# Mutating a minibinder against a Niallia XRE family transcriptional regulator

The binder covers a broad surface of this regulator: its N-terminus, a largely hydrophobic helical patch, and neighbouring strands and loops. Two binder helices and an N-terminal loop make the contacts.

Target sequence: MDSISNVIGKNLENLRKSRGYSLDKAAELTGVSKAMLAQIEKGKSNPTVSTLWKIAMGLQVSFSYFMTENATTVKKVRFKDIEPFKDDSNHYRLFSLFPYHPEKKFEVYTVELDAKTEHFSEKHAGEEYVFVGEGNIAIVIGEDKYHLEKGDALSFTSNRDHMYINTGDELATIFVLIYYPE

Starting binder: HRSREGGYFESALEYLEWLLDEAYDFLRDMRREGADSDLIWRTERFIVFLINLVAEYRRRERAAQ

All structures and binding effects here are computed estimates that await experimental testing.

## 1. I47L

Is the binder worse after I47L?

Result: No, predicted binding is about the same. Either residue in helix 2 rests against target F85, suggesting that both hydrophobic shapes fit. I47 stays.

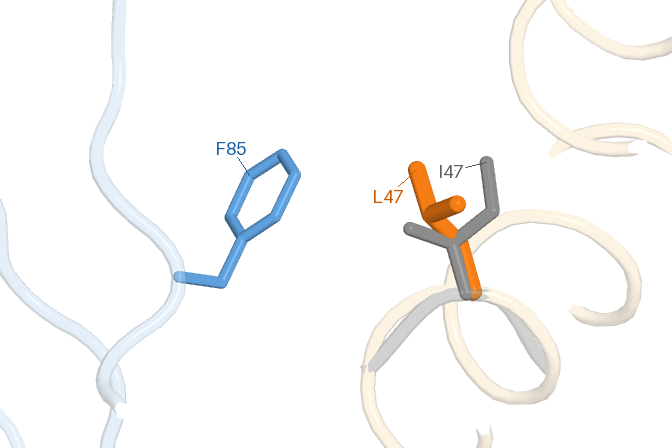
I47L beside target F85, with the old side chain gray, the new one orange and target residues blue. The close-ups each come from a single predicted structure, whose polar contacts are dashed; some don't hold up in repeat predictions, and the text doesn't count them.

## 2. R4G and R45K

How do R4G and R45K together affect binding?

Result: Negligibly, by prediction. In the loop, G4 forms a backbone hydrogen bond with target T48, which R4 only grazes. In helix 2, K45 keeps arginine's contact with target Y109 but loses E107. Gains and losses may cancel, and neither mutation is kept.

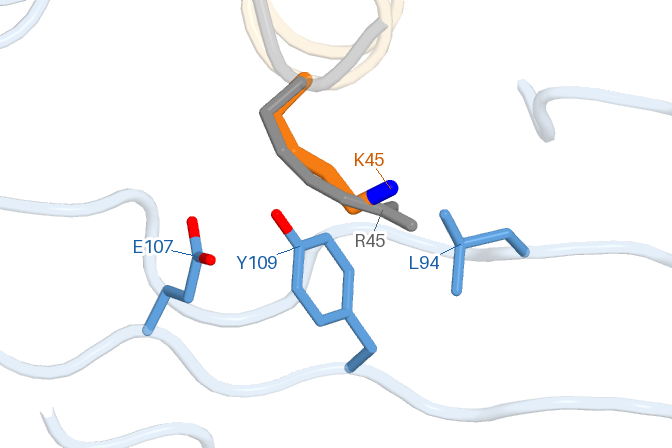
R45K with target L94, E107 and Y109.

## 3. W41N

Is the W41N mutant a better binder than the current lead?

Result: Yes, it is predicted to be better, and becomes the lead. In helix 2, W41 lies against target H124 and I178 and hydrogen-bonds to Y180, whereas N41 merely brushes the target's E122–H124 loop. Binder S37 and D38 also lose hydrogen bonds, so the contacts do not explain the gain.

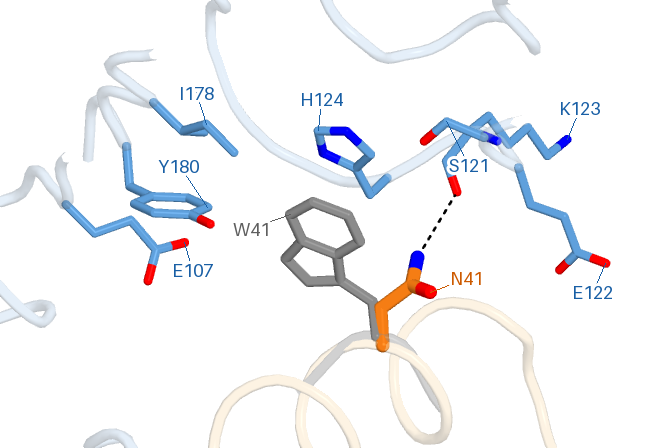
W41N near target H124, I178 and Y180.

## 4. L53N

Does L53N weaken binding?

Result: Yes, in the model, so L53 stays. This helix 2 leucine sits against target M67, while asparagine finds no lasting partner, probably being too polar for that spot. Binder R60 also loses its salt bridge to target E69, although binder S37 and D38 regain their hydrogen bonds.

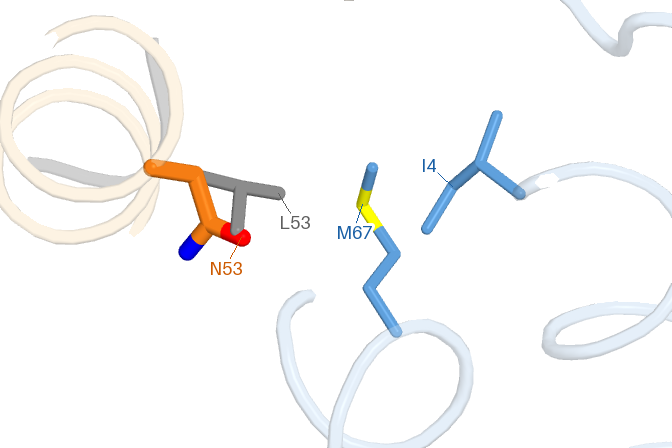
L53N with target I4 and M67.

## 5. V48I and N52Q

What is the impact of V48I with N52Q?

Result: Most likely negligible, the model says. In helix 2, I48 gives up valine's packing against target F85, while the longer Q52 hydrogen-bonds to target S96, which N52 only skims. The exchange appears even and is not kept.

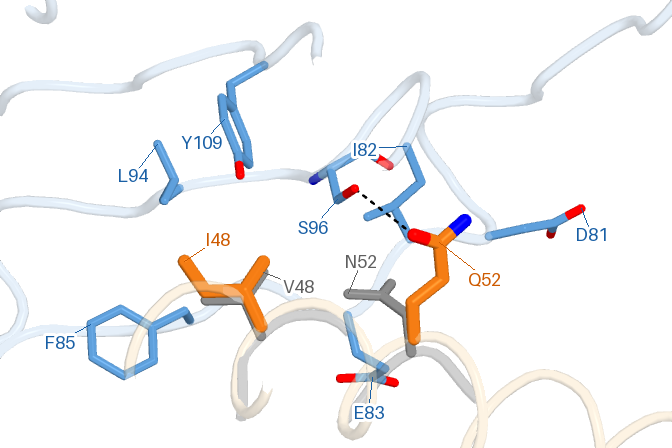
V48I and N52Q near target E83, F85 and S96.

## 6. F46H and N52H

Does the F46H, N52H mutant outperform the current lead?

Result: No, it is predicted to bind worse and is dropped. In helix 2, F46 nestles against target F63, S64 and M67; histidine shifts to W53, S62 and F63. H52 loses asparagine's faint contacts. This pair alone cannot show which mutation is responsible.

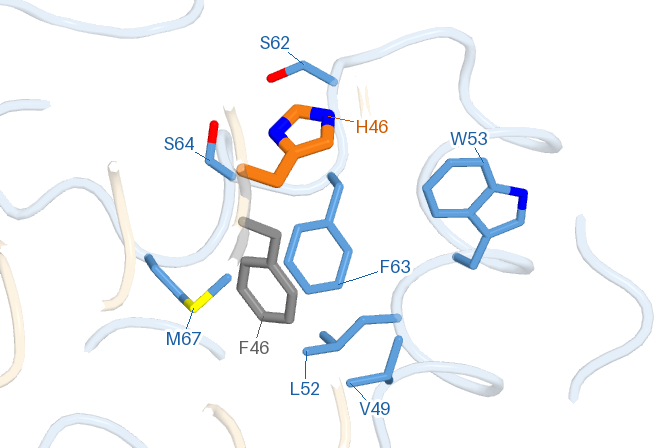
F46H among target W53, S62, F63, S64 and M67.

## 7. A12S

Is binding poorer after A12S?

Result: No, predicted binding improves, and the mutant takes the lead. Serine in helix 1 keeps alanine's contact with target I4 and adds a hydrogen bond to that residue's backbone. A hydroxyl that adds little bulk plausibly explains the gain.

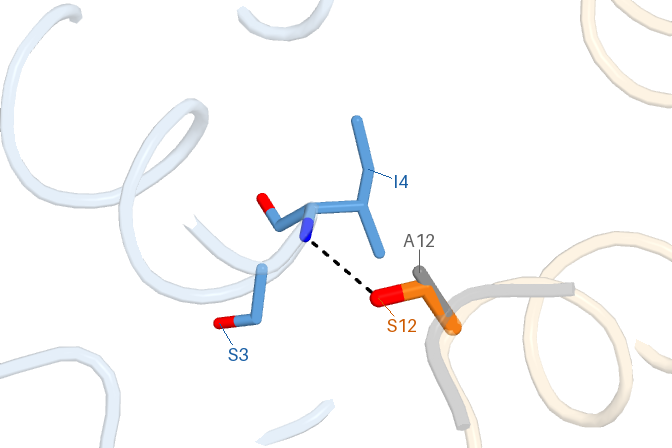
A12S beside target S3 and I4.

## 8. S12T and L16M

How would you describe the effect of S12T with L16M?

Result: Strongly negative, by prediction, so both are rejected. Both helix 1 positions still touch target I4, but the backbone hydrogen bond from position 12 disappears. Threonine's extra methyl or methionine's flexibility could disturb the fit; their effects cannot be separated here.

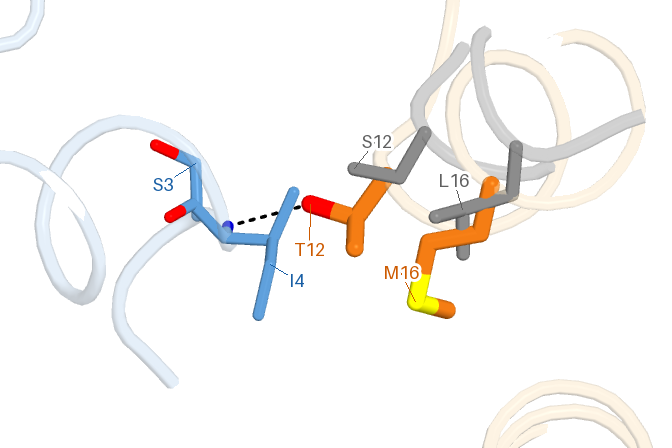
S12T and L16M beside target S3 and I4.

## 9. F26M

Is the F26M version the better binder?

Result: No, the model puts it on par with the current lead, and F26 stays. Methionine in helix 1 keeps target V49 and trades W53 for S50, suggesting that an aromatic ring is optional here.

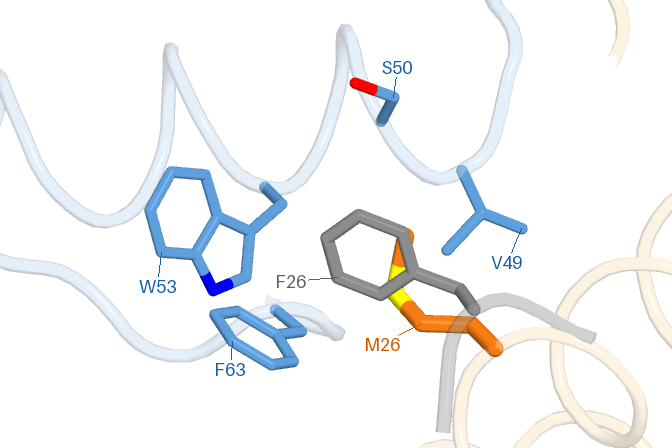
F26M near target V49, S50 and W53.

## 10. V48L

Does V48L make a worse binder?

Result: No, expected binding is about the same. The longer helix 2 side chain meets target Y109 instead of F85, exchanging one aromatic neighbour for another. V48 stays.

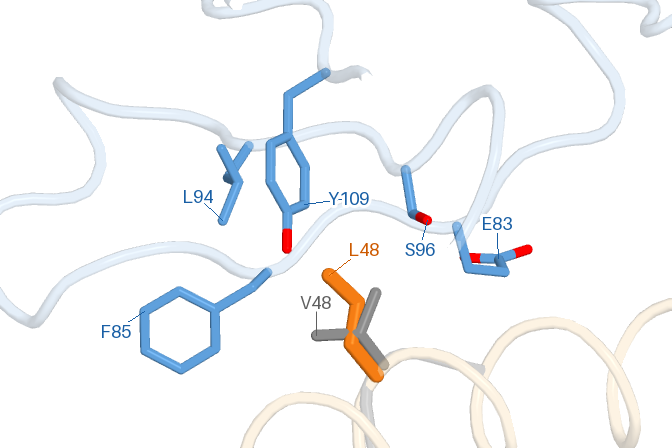
V48L near target F85 and Y109.

## 11. D38N

What does D38N do to binding?

Result: Very little, by prediction, and D38 stays. This helix 2 aspartate hydrogen-bonds to the backbone of target A125, while neutral asparagine only grazes K123 and H124. The bond seems to contribute little.

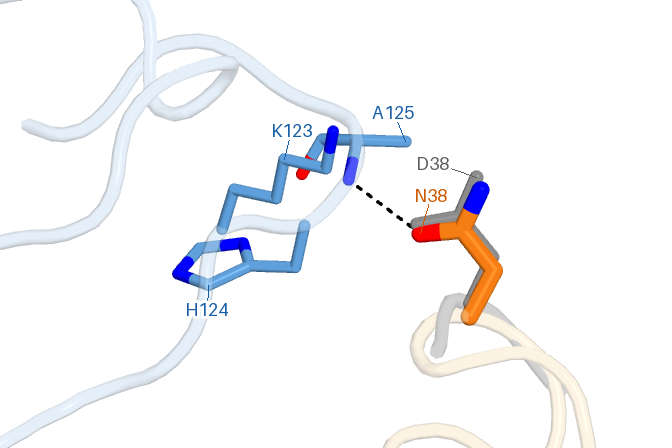
D38N beside target K123, H124 and A125.

## 12. F46H

Does F46H alone improve on the current lead?

Result: No, it is modelled as a poorer binder and is dropped. Histidine again leaves target S64 and M67 for W53 and S62, and binder L19 loses target M67 too. A smaller, more polar ring probably suits this hydrophobic patch less well. This mutation could account for mutant 6's decline.

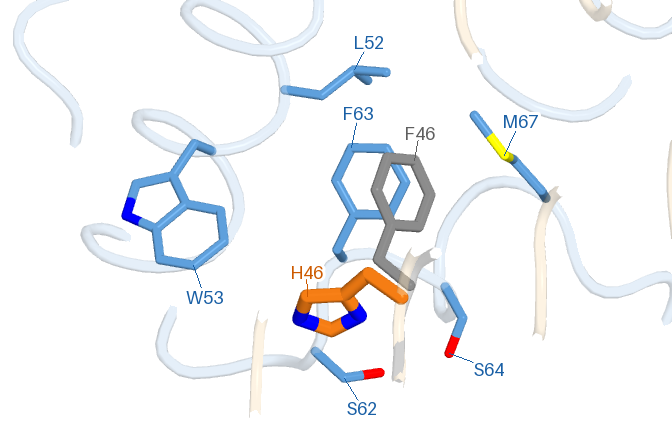
F46H with target W53, S62, F63, S64 and M67.

## 13. F46L

Is the binder worse with F46L?

Result: Yes, predicted binding falls, so F46 stays. Leucine retains target F63 but loses S64 and M67, and binder F26 loses target W53. Hydrophobicity alone seems insufficient: both replacements suggest a need for phenylalanine's broad, nonpolar ring.

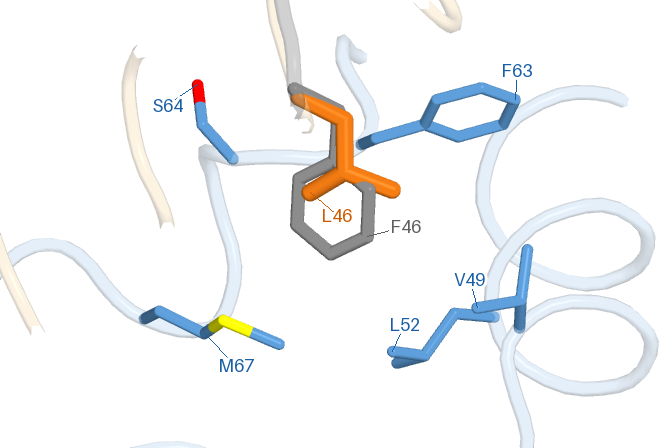
F46L near target F63, S64 and M67.

## 14. Y15F

What is the impact of Y15F?

Result: Most likely negative, according to the model, so Y15 stays. The helix 1 ring still lies against target I4 and N46, but loses both its contact with P47 and its hydrogen bond to that residue's backbone. The missing hydroxyl is the likely cause.

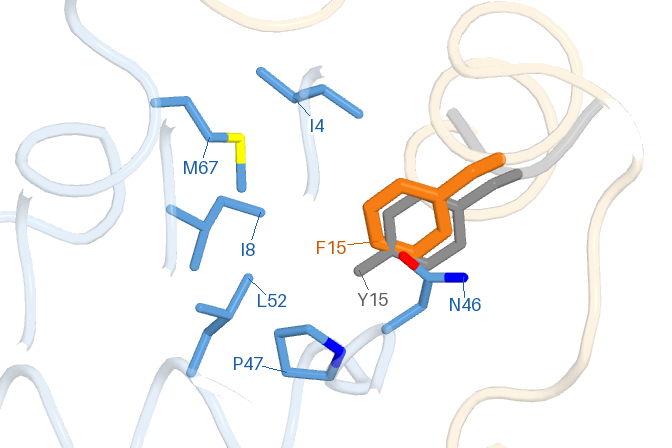
Y15F with target I4, N46 and P47.

## 15. S12Y

Does the S12Y mutant bind better than the current lead?

Result: No, it is predicted to bind worse and is dropped. Tyrosine touches target I4 and S5 but lacks serine's backbone hydrogen bond. Binder Y15 and L16 both lose target I4, suggesting that the bulky ring crowds its neighbours away.

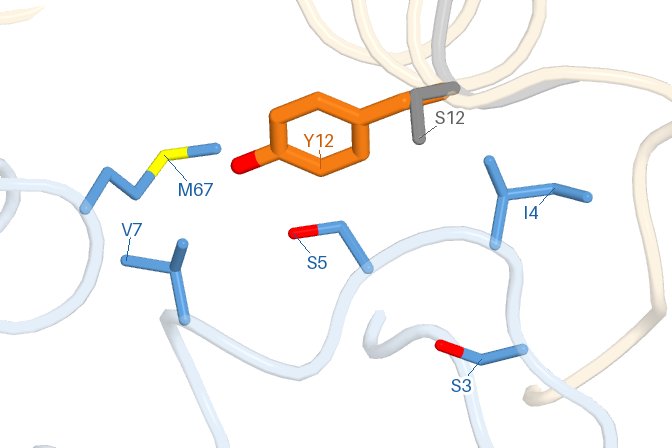
S12Y near target I4 and S5.

## 16. L39D

Does L39D weaken binding?

Result: No, computed binding improves, making this the new lead. Leucine and aspartate both lie against target W53 from helix 2, and binder Y57 gains contact with target I4. The new charge has no evident partner, so the contacts leave the gain largely unexplained.

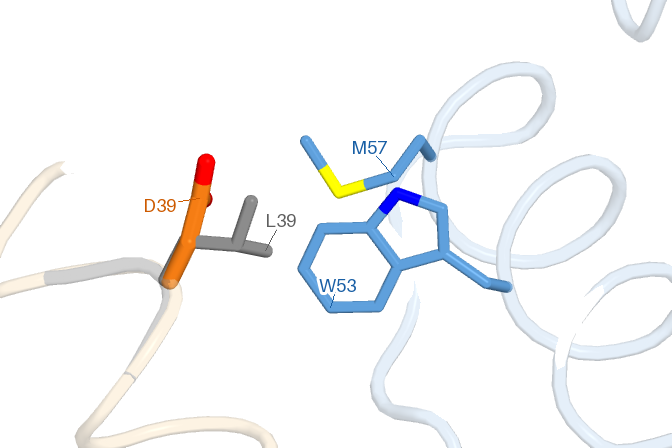
L39D near target W53 and M57, with the old binder overlaid on the new pose.

## 17. R42Q

How does R42Q affect binding?

Result: Negligibly, in the model, and R42 stays. In helix 2, arginine only skims target W53, M57 and F63, while glutamine settles against W53. Neither the positive charge nor the closer packing appears decisive.

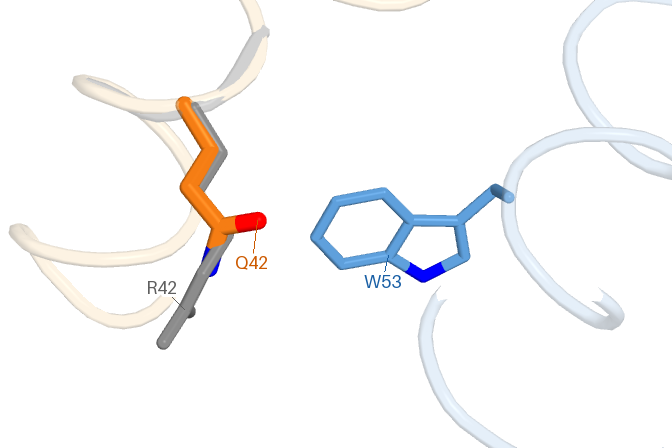
R42Q beside target W53, with the old binder overlaid on the new pose.

## 18. R4E and E22D

Is the R4E, E22D mutant a better binder than the current lead?

Result: Yes, it is predicted to be better, and both mutations are kept. R4 has no lasting contact, whereas E4 touches target M36 and hydrogen-bonds through its backbone to T48 and T51. Binder R2, S3 and E5 gain contacts too. In helix 1, the shorter D22 keeps glutamate's hydrogen bond to the target V49 backbone but loses contact with T48. A better-anchored loop may explain the gain, though neither mutation is tested alone.

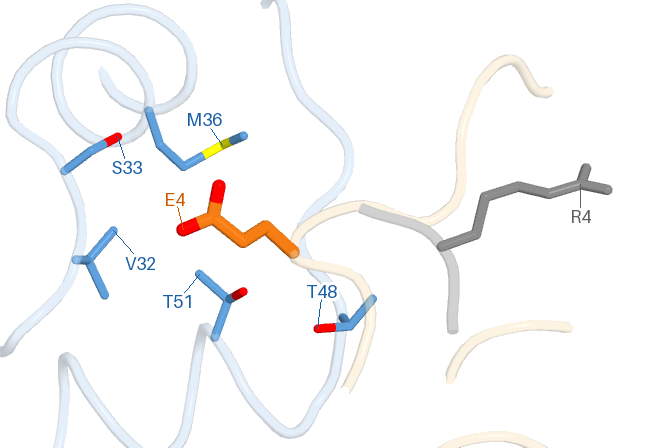
R4E near target M36, T48 and T51, with the old binder overlaid on the new pose.

## What does this target want from a binder?

The best design carries R4E, A12S, E22D, L39D and W41N. It is predicted to bind far better than the starting binder, with a confidently modelled interface.

Final binder: HRSEEGGYFESSLEYLEWLLDDAYDFLRDMRREGADSDDINRTERFIVFLINLVAEYRRRERAAQ

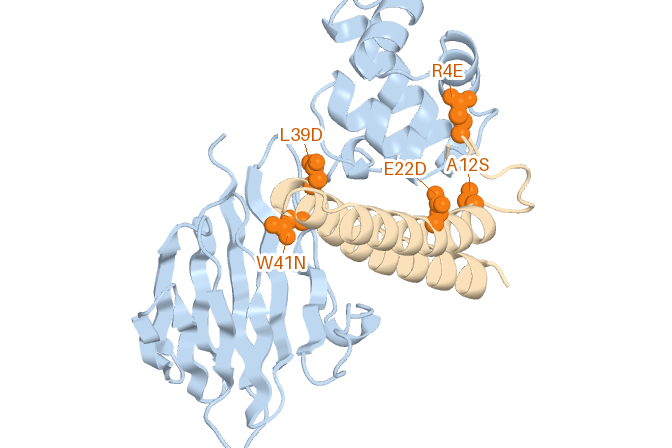
The final complex, with the target pale blue, the binder pale orange and mutated side chains as orange spheres.

The predictions favor a hydrophobic centre around target F63 and M67, with phenylalanine at binder position 46 and leucine at 53. Binder L19, F49 and L50 also cover target M67, though none is varied here.

Around that centre, they favor hydrogen bonds to the target backbone: a small serine at binder position 12 for target I4, and tyrosine at 15 for target P47. Binder E4 and D22, favored as a pair, hold the target's T48–T51 stretch. Aspartate at binder position 39 and asparagine at 41 are also preferred, for unclear reasons, while positions 26, 38, 42, 47 and 48 tolerate the alternatives tried.

The models argue against histidine or leucine at binder position 46, asparagine at 53, removing the hydroxyl at 15, a bulky ring at 12, and especially S12T combined with L16M.